Designing a minibinder against a DUF7529 family protein from Halovivax

The site on this Halovivax DUF7529 family protein posed a mixed chemical problem. It offered an exposed strand with backbone groups available for hydrogen bonding, but that strand carried a tyrosine and a run of arginines, and the helices and loops around it were rich in aspartate and glutamate. A binder covering such a surface has to compensate for the water it strips from charges of both signs.

Target sequence: MTTDRGPDDEPSADGGPDDSSPWAELLADAESIADEYRADGWTVERLRTRDVAPWRTDEEPAGDDAAGGFLTLVGDESFDEIEARVAEGTFASAEVYRRRVGDAVLAIAVELDAPTETAVVVPLYYRPEEARAALDAAGAAGELQVRVRPEGRDDWLTFVHDDPELFEPDDPR

Starting minibinder, 75 residues: KIIEKEEISKGGYTFERLYYDNGKVKFRIVLPKGDEEITIQYVDPRRAYRYLKRHGDEDLLKIFEEVAKVILKLQ

In silico complex, binder last:
């Protein structure tokens, strides 16, 4: 009955919008990256993502301040854990691992706060055609926002990337 | 914003060292393969290597090992 080998062997939810092996593989990669940071002494939260969607501001023409990126959905308890973990950090750096598979992009954004040695590992997926408006808004703003929201209430956290080009479907220029 | 870029091309792959206006230095690997493309922004070549081991082919891994030797000596 002793099957508690640690979280690395725990079955990942295949709970992306589609039951696909690329998503399951992405989650395994995200956990492996998280474990590498943990081995280096970092505190790491790997998001238990329930949904990912591109988003942009729907601001009326009165504002030219476009904002765009991705909205990730997590459970309420997961959100509370993340919020507590990031409360003291600024998360001024990130690493992005991206792979295109067919007409989809699979990405892992690793949000980093070196002063607190805290990382948040964010699995993402999107179809560039569906994300076009969000990516355009991010490009115009010169930054891409990754927002994390709980399912049960109106709240969110924002991580900011100063390289929106890393999320474009074509090679960055 | 990227203000300077150094690149190494080997085996048909492009490896870039990117210098940012905020003083950050990042690495990127761009594969010229059909519809499949891997882009990695990383600080630690060892982490990048492990990611590529899951998604790259054997030729890319060998090329990355050679490039990592050069990158580590430049650091």
């Amino acid at each position: 009955m002793t099957t508690d080998r640690g979280p690395d062997d725990e079955p990942s939810a295949d709970g992306g919008p589609d039951d696909s092996s690329p998503w399951a593989e992405l989650l395994a990669d995200a956990e492996s990256i998280a474990d590498e940071y943990r081995a280096d002494g970092w505190t790491v939260e790997r998001l238990r993502t329930r949904d990912v969607a591109p988003w942009r501001t729907d601001e009326e023409p009165a504002g030219d301040d476009a904002a765009g990126g991705f909205l990730t959905l997590v459970g309420d308890e997961s959100f509370d854990e993340i919020e507590a973990r990031v409360a003291e950090g600024t998360f001024a750096s990130a690493e992005v691992y991206r792979r295109r598979v067919g007409d989809a992009v699979l990405a892992i954004a690793v949000e980093l706060d070196a002063p607190t040695e805290t990382a948040v590992v964010v699995p993402l997926y999107y179809r560039p055609e569906e994300a076009r408006a969000a990516l355009d808004a991010a490009g115009a703003a010169g930054e891409l926002q990754v927002r994390v929201r709980p399912e049960g209430r109106d709240d969110w956290l924002t991580f900011v990337h100063d390289d929106p080009e890393l999320f474009e479907p074509d090679d960055p220029r | 914003k990227i203000i300077e870029k150094e690149e190494i091309s080997k085996g048909g792959y492009t490896f870039e060292r990117l210098y940012y206006d905020n003083g950050k230095v990042k690495f990127r690997i761009v594969l010229p393969k059909g519809d499949e493309e891997i882009t990695i922004q990383y600080v630690d070549p060892r982490r990048a290597y492990r990611y590529l081991k899951r998604h790259g082919d054997e030729d890319l891994l060998k090329i990355f090992e050679e490039v990592a030797k050069v990158i580590l000596k430049l650091q």

All the structures and binding outcomes here came from prediction, and none was measured.

In the starting model, the binder's fourth strand paired with the target strand around V96 and R98. The binder's first helix faced target D29, E36 and D40, while binder Y20 and K26 reached target D163. Each mutant was built on and compared with the working design, meaning the best sequence up to that point.

1. When I40M was introduced, the predicted complex was about as tight as before. Binder position 40 sat on the fourth strand, where isoleucine rested against target Y97, and methionine did the same. A flexible, unbranched hydrophobic side chain apparently covered the ring about as well as a branched one. The working design kept I40.

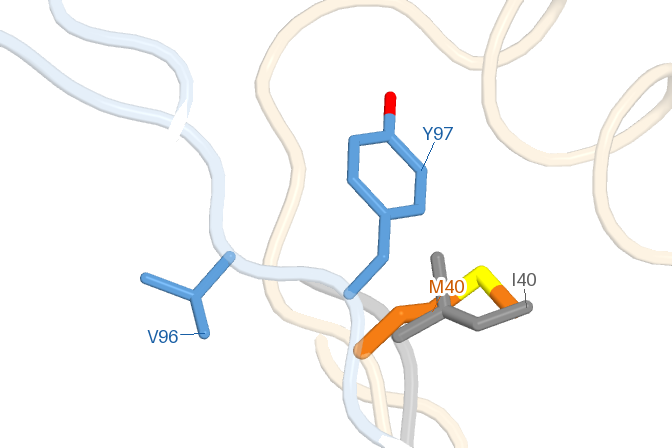
The I40M substitution beside target V96 and Y97, with the old side chain in gray, the new one in orange and target residues in blue. Throughout, dashed lines are the polar contacts of just the one model drawn; the discussion ignores those that don't recur across predictions.

2. For Y51V, the computed binding verdict was unfavorable. Y51, on the binder's first helix, had lain against target D29 and Y97, and the valine mutant could not be placed reliably on the target. Valine was probably too short to span the gap that the aromatic ring had filled, and it is also less suited to a helix. Y51 stayed.

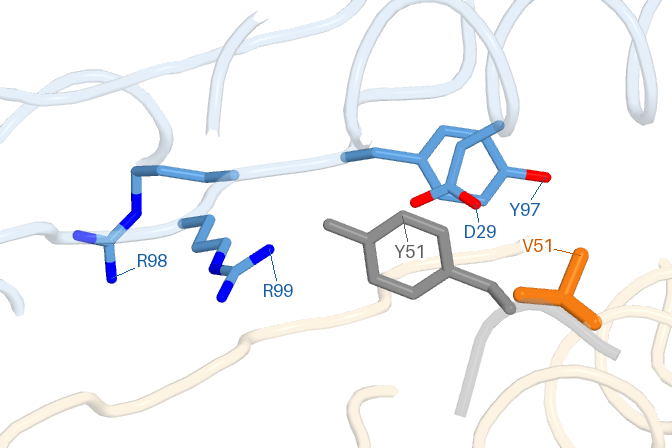
The Y51V substitution with target D29, Y97, R98 and R99.

3. Predicted binding after I40L was essentially unchanged. Leucine took over the contact from the binder strand to target Y97. Elsewhere, binder V43 gained a contact with that ring, and binder Y20 lost its hydrogen bond to target D163. Together with the methionine result, this suggested that the exact shape of a large hydrophobic residue mattered little here. The substitution was not kept.

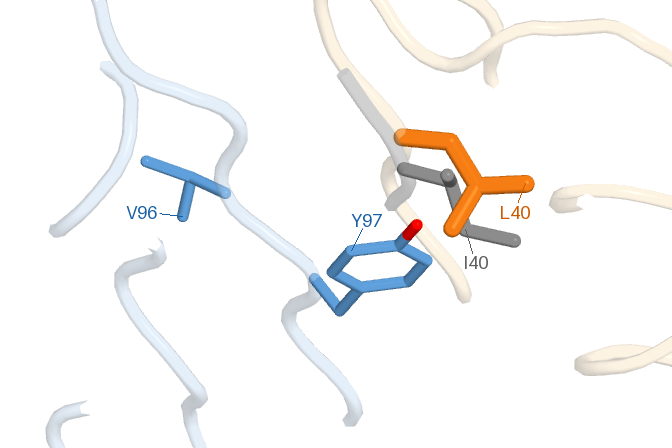
The I40L substitution next to target V96 and Y97.

4. When Y42H and Y51W were introduced together, the modelled complex was weaker. Y42, on the binder's fourth strand, had only grazed target E95 and Y97, whereas binder Y51 had leaned on target D29 and Y97. No dependable bound arrangement emerged for the mutant. Tryptophan may have been too bulky for the tyrosine's space, but its effect could not be separated from that of the histidine. Both were dropped.

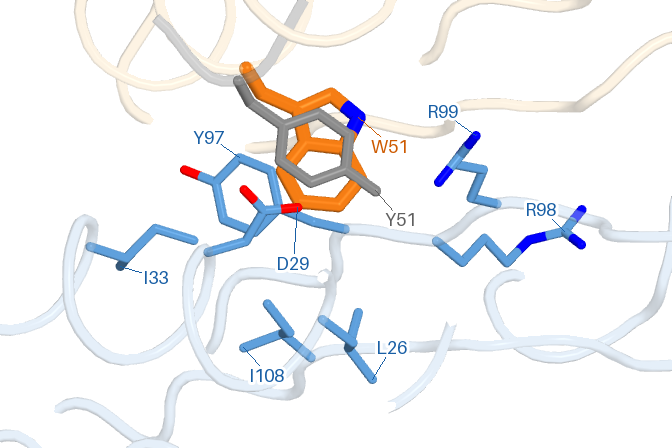
The Y51W substitution among target residues including D29, I33, Y97 and R99.

5. Looking at R47G, the predicted effect on binding was unfavorable. From the binder's first helix, R47 had formed salt bridges with target E36 and D40 and lain against target Y37. Glycine can do neither and tends to loosen helices, so either lost contacts or a less stable helix could explain why the mutant's position on the target became uncertain. R47 was retained.

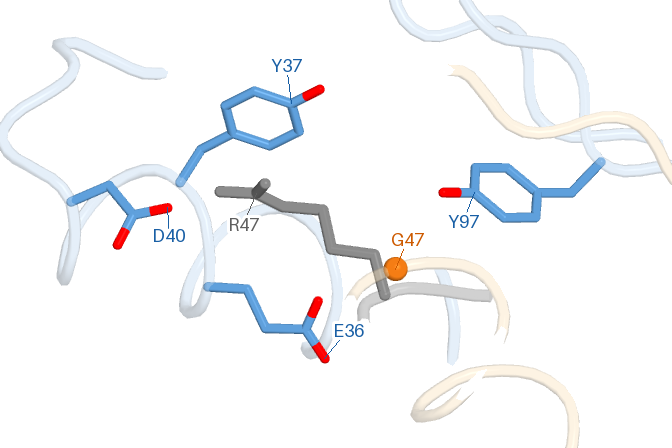
The R47G mutant laid onto the earlier design's pose, with target E36, Y37, D40 and Y97.

6. Binding after I40A was predicted to be reduced. Isoleucine had linked the binder strand to target Y97, and with alanine there was no trustworthy model of the complex. Since methionine and leucine had both been tolerated, the likely requirement was enough hydrophobic bulk to reach the ring, which a methyl group lacked. I40 remained.

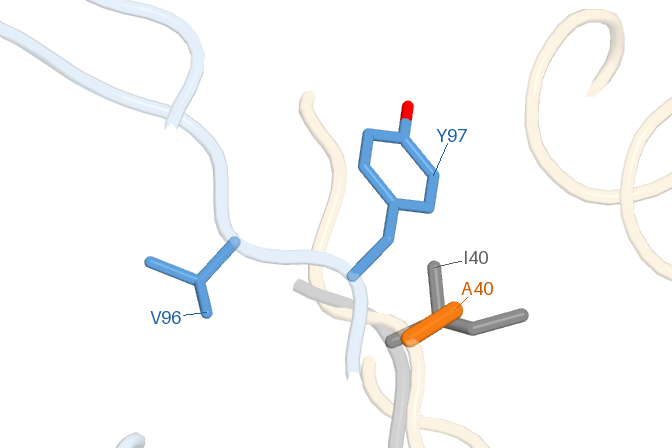
The I40A substitution facing target V96 and Y97.

7. With R54Y in place, the computed complex was weaker. R54, on the binder's first helix, had made a salt bridge with target D29, and the tyrosine mutant found no convincing placement. A rigid, neutral ring was presumably a poor replacement for a flexible positive side chain opposite this acidic helix. The arginine stayed.

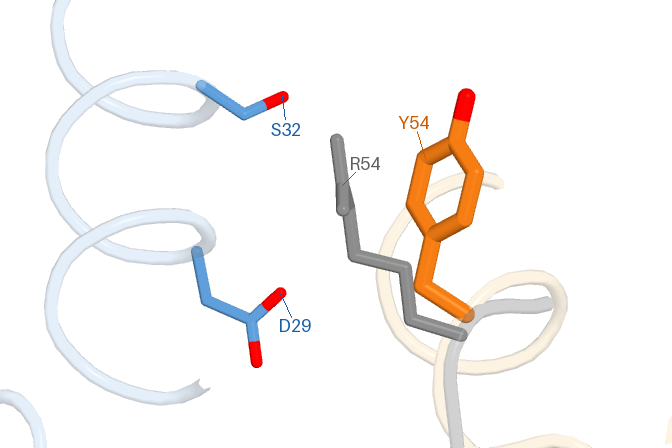
The R54Y mutant laid onto the earlier design's pose, with target D29 and S32.

8. For N22L, the predicted binding verdict was neutral. N22 sat in a binder loop and just brushed target D162, while leucine made no lasting contact with the target. There seemed to be little to lose here and nothing for the added hydrophobic surface to cover. The working design kept N22.

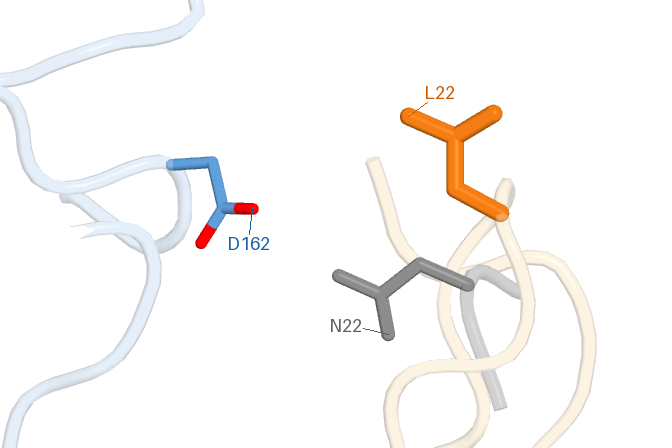
The N22L substitution near target D162.

9. Modelled binding after H55Q was improved. On the binder's first helix, histidine had both pressed against and hydrogen bonded to target D29 and R99. Glutamine kept the hydrogen bonds without the packing. Binder D35 also gained a backbone hydrogen bond with target G102, and binder Q41 bonded to the backbone of target A94. A flexible amide, able to donate to aspartate while accepting from arginine, may have fitted this mixed pair more easily than a ring. Q55 entered the working design.

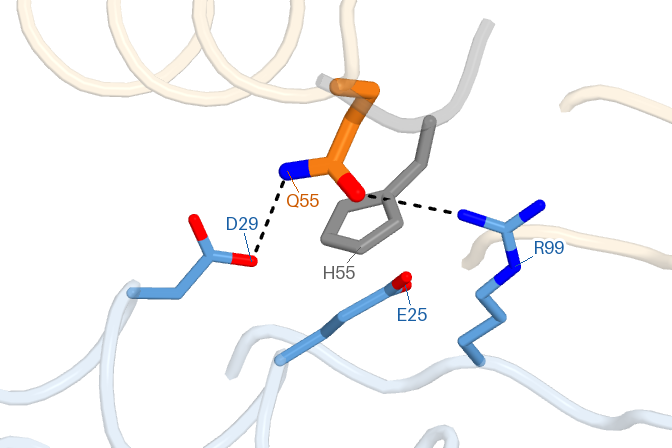
The H55Q substitution with target E25, D29 and R99.

10. When V43E was introduced, the predicted complex was much tighter. In the loop after the binder's fourth strand, valine had touched target E95 and hydrogen bonded to it through the backbone. Glutamate preserved that bond and added one to target S93. Other contacts shifted too: binder R28 gained a salt bridge with target E165, while binder K24 exchanged one with target D162 for a hydrogen bond to the backbone of target A92. Reaching the serine hydroxyl plausibly secured this end of the strand pairing, despite the nearby acidic E95. E43 was carried forward.

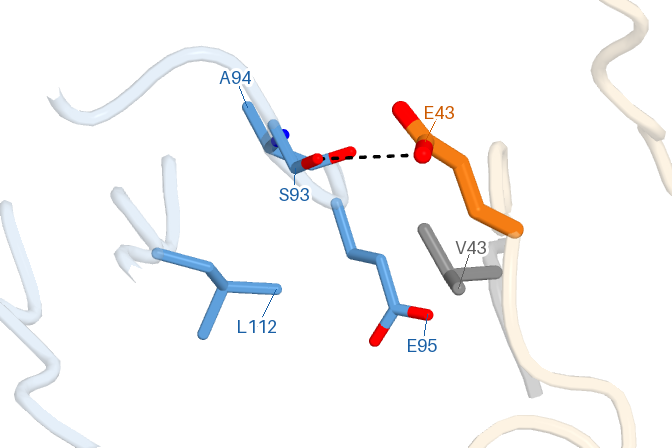
The V43E substitution with target S93, A94, E95 and L112.

11. Looking at E43Y, the computed verdict on binding was unfavorable. Tyrosine maintained the binder loop's backbone bond to target E95, but merely rested on target S93 where glutamate had hydrogen bonded. New salt bridges from binder K24 and R28 to target D162 and D163, respectively, did not compensate. With both valine and tyrosine behind glutamate, a well-placed hydrogen bond acceptor looked more useful than bulk. E43 stayed.

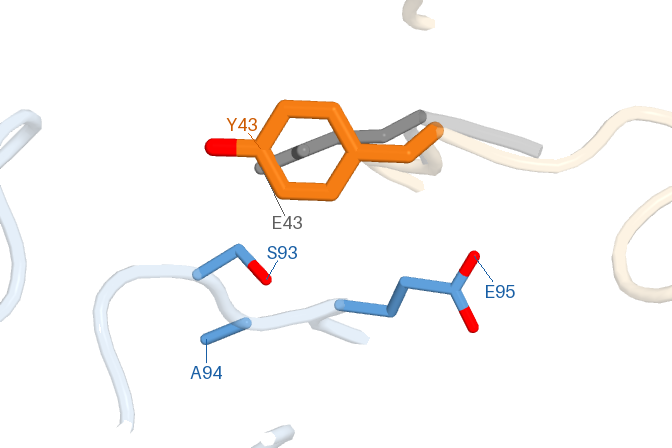
The E43Y substitution beside target S93, A94 and E95.

12. Expected binding after R28L and R50L was about the same. On the binder's third strand, L28 gave up the arginine's salt bridge with target E165 and most of its contact with target L166. On the first helix, L50 lay against target E36 as arginine had. Binder Y20 and Q41 lost their hydrogen bonds to target D163, while binder I2 met target E165 and binder K24 paired with target D162. The gains and losses may have cancelled, and neither substitution was kept.

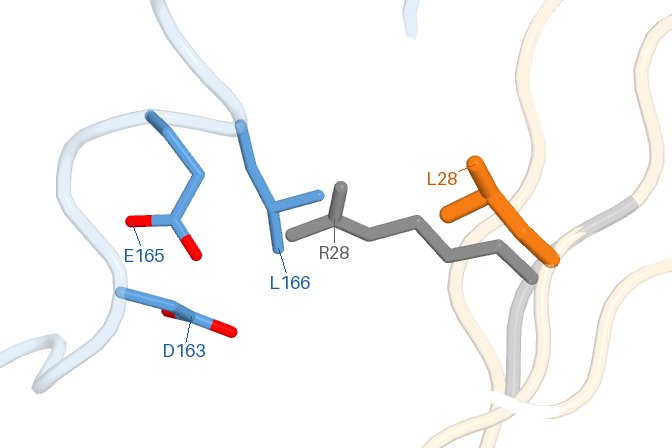
The R28L substitution with target D163, E165 and L166.

13. When K1H and Y51H were combined, the modelled complex was weaker. Binder position 1 had no persistent target contact with either residue. In the first helix, H51 still met target Y97 and added a hydrogen bond to target E36, but the backbones of binder E43 and D44 lost their bonds to target E95. The smaller ring may have shifted the helix and its preceding loop, although the two substitutions were not tested separately. Both were discarded.

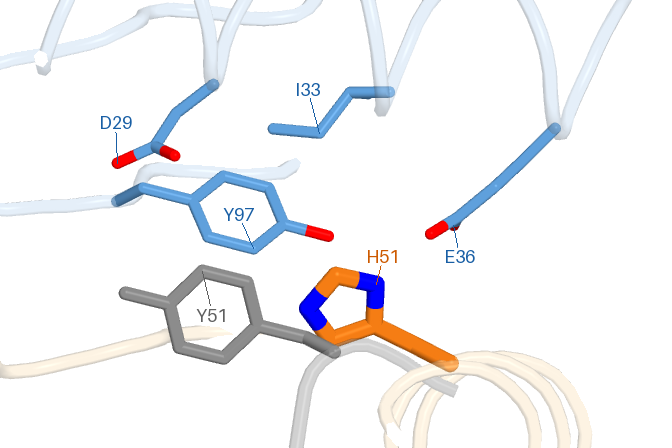
The Y51H substitution with target D29, I33, E36 and Y97.

14. For N22K, the predicted verdict was strongly unfavorable. The binder loop's asparagine had only skimmed target D162, and lysine formed no stable contact, however attractive that charge pairing looked on paper. Leucine had lost the same marginal contact without penalty in an earlier working design, so the contacts did not explain this result. N22 was retained.

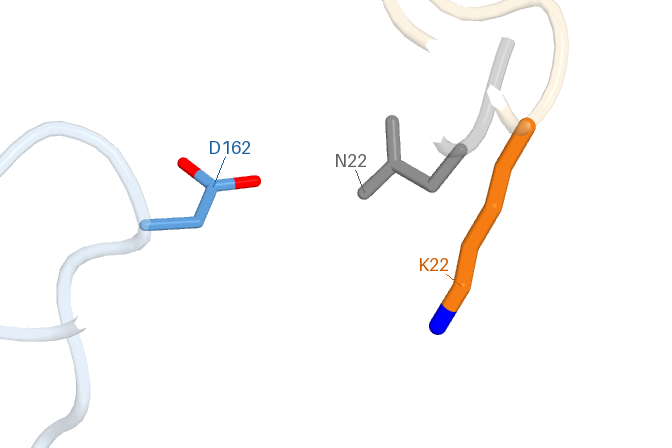
The N22K substitution near target D162.

15. Computed binding after Y20H and Q41K was greatly reduced. Y20, on the binder's second strand, had touched and hydrogen bonded to target D163, whereas histidine scarcely reached target D162. On the fourth strand, K41 preserved the backbone pairing with target V96 and the contact with target L166, but lacked glutamine's bond to D163. Mutant 12 had lost both D163 bonds at no clear cost, so lost tyrosine packing or an unpaired lysine charge may have mattered more. Neither substitution could be blamed alone, and neither was kept.

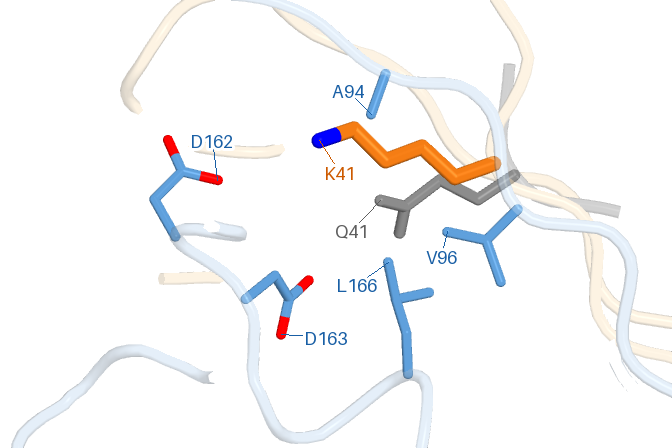
The Q41K substitution among target residues including V96, D163 and L166.

16. When T39V and R50N were introduced, the predicted complex was tighter. On the binder's fourth strand, valine kept threonine's backbone pairing and side-chain contact with target R98. On the first helix, N50 stayed against target E36 and added a hydrogen bond to it. Salt bridges also appeared from binder R28, E37 and R46 to target D163, R98 and D40, respectively. Valine may have suited the strand and the arginine's hydrocarbon stem, and the short amide may have suited the carboxylate, but their shares were unresolved. Both joined the working design.

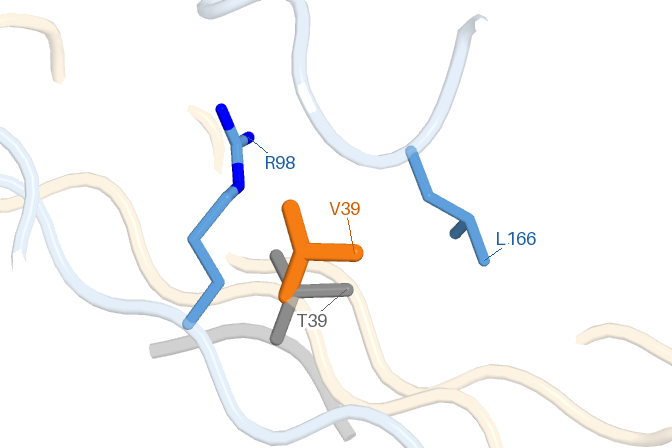
The T39V substitution with target R98 and L166.

17. Looking at V30I with P32N, the modelled binding verdict was neutral. V30, on the binder's third strand, had made no consistent contact, while isoleucine reached target D171 and P172. In the following loop, proline's glancing contact with target D170 gave way to an asparagine hydrogen bond with target D171. These additions lay on the target's C-terminal tail, which may have been too mobile to reward them. The pair was not adopted.

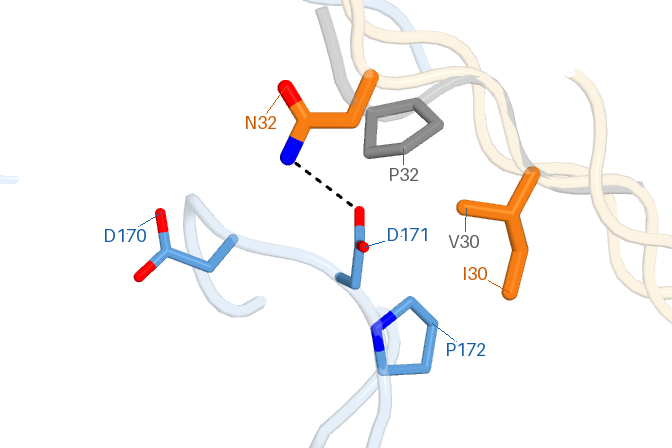
The V30I and P32N substitutions with target D170, D171 and P172.

18. Predicted binding after E66L and V70K was effectively unchanged. Both positions lay on the binder's second helix and had no sustained contact with the target before or after. Making the binder more positive away from the interface apparently did little, even against so acidic a protein. The working design stayed as it was.

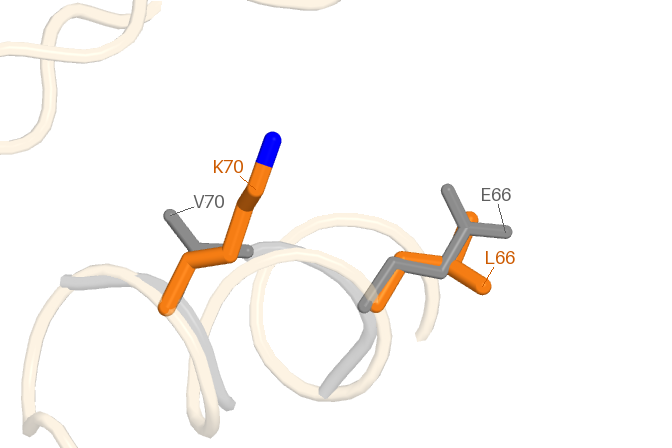
The E66L and V70K substitutions, with no target residue close enough to be drawn.

The best design overall carried T39V, V43E, R50N and H55Q. It was predicted to bind far better than the starting sequence, and its interface was modelled with confidence.

Final sequence: KIIEKEEISKGGYTFERLYYDNGKVKFRIVLPKGDEEIVIQYEDPRRAYNYLKRQGDEDLLKIFEEVAKVILKLQ

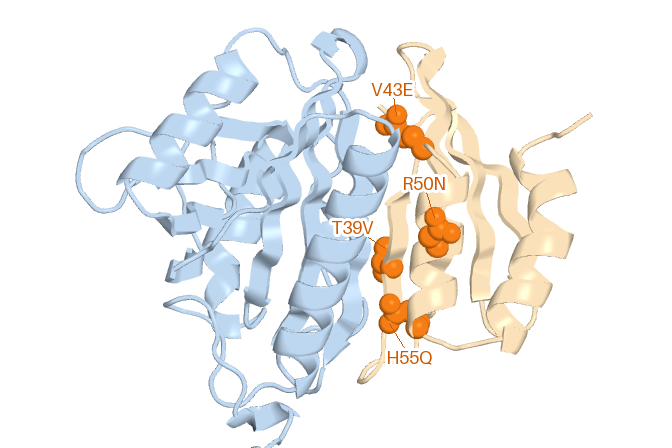
The whole final complex, with the target in pale blue, the binder in pale orange and side chains that differ from the start as orange spheres.

Taken together, the predictions favored a binder whose backbone paired with the target strand, through binder E37, V39 and Q41 opposite target R100, R98 and V96. Target Y97 was best covered by a sizeable hydrophobic residue at binder position 40, where isoleucine, leucine and methionine all served, together with tyrosine at 51. Glutamate at binder position 43 gave the largest predicted step, although its hydrogen bond to target S93 did not persist in the final model and may not have been the whole reason.

Opposite the target's acidic helix, the models preferred arginine at binder positions 47 and 54 and glutamine at 55, with asparagine at 50 favored in combination with valine at 39. Near target D162 and D163, they supported keeping binder N22 and the Y20 and Q41 pair.

The changes to avoid, by these predictions, were cutting back the side chain at binder positions 40, 47 or 51, replacing R54 with tyrosine, and adding lysine at 22 or, at least alongside Y20H, at 41. Extra contacts with the target's tail and changes on the binder's second helix brought no predicted benefit.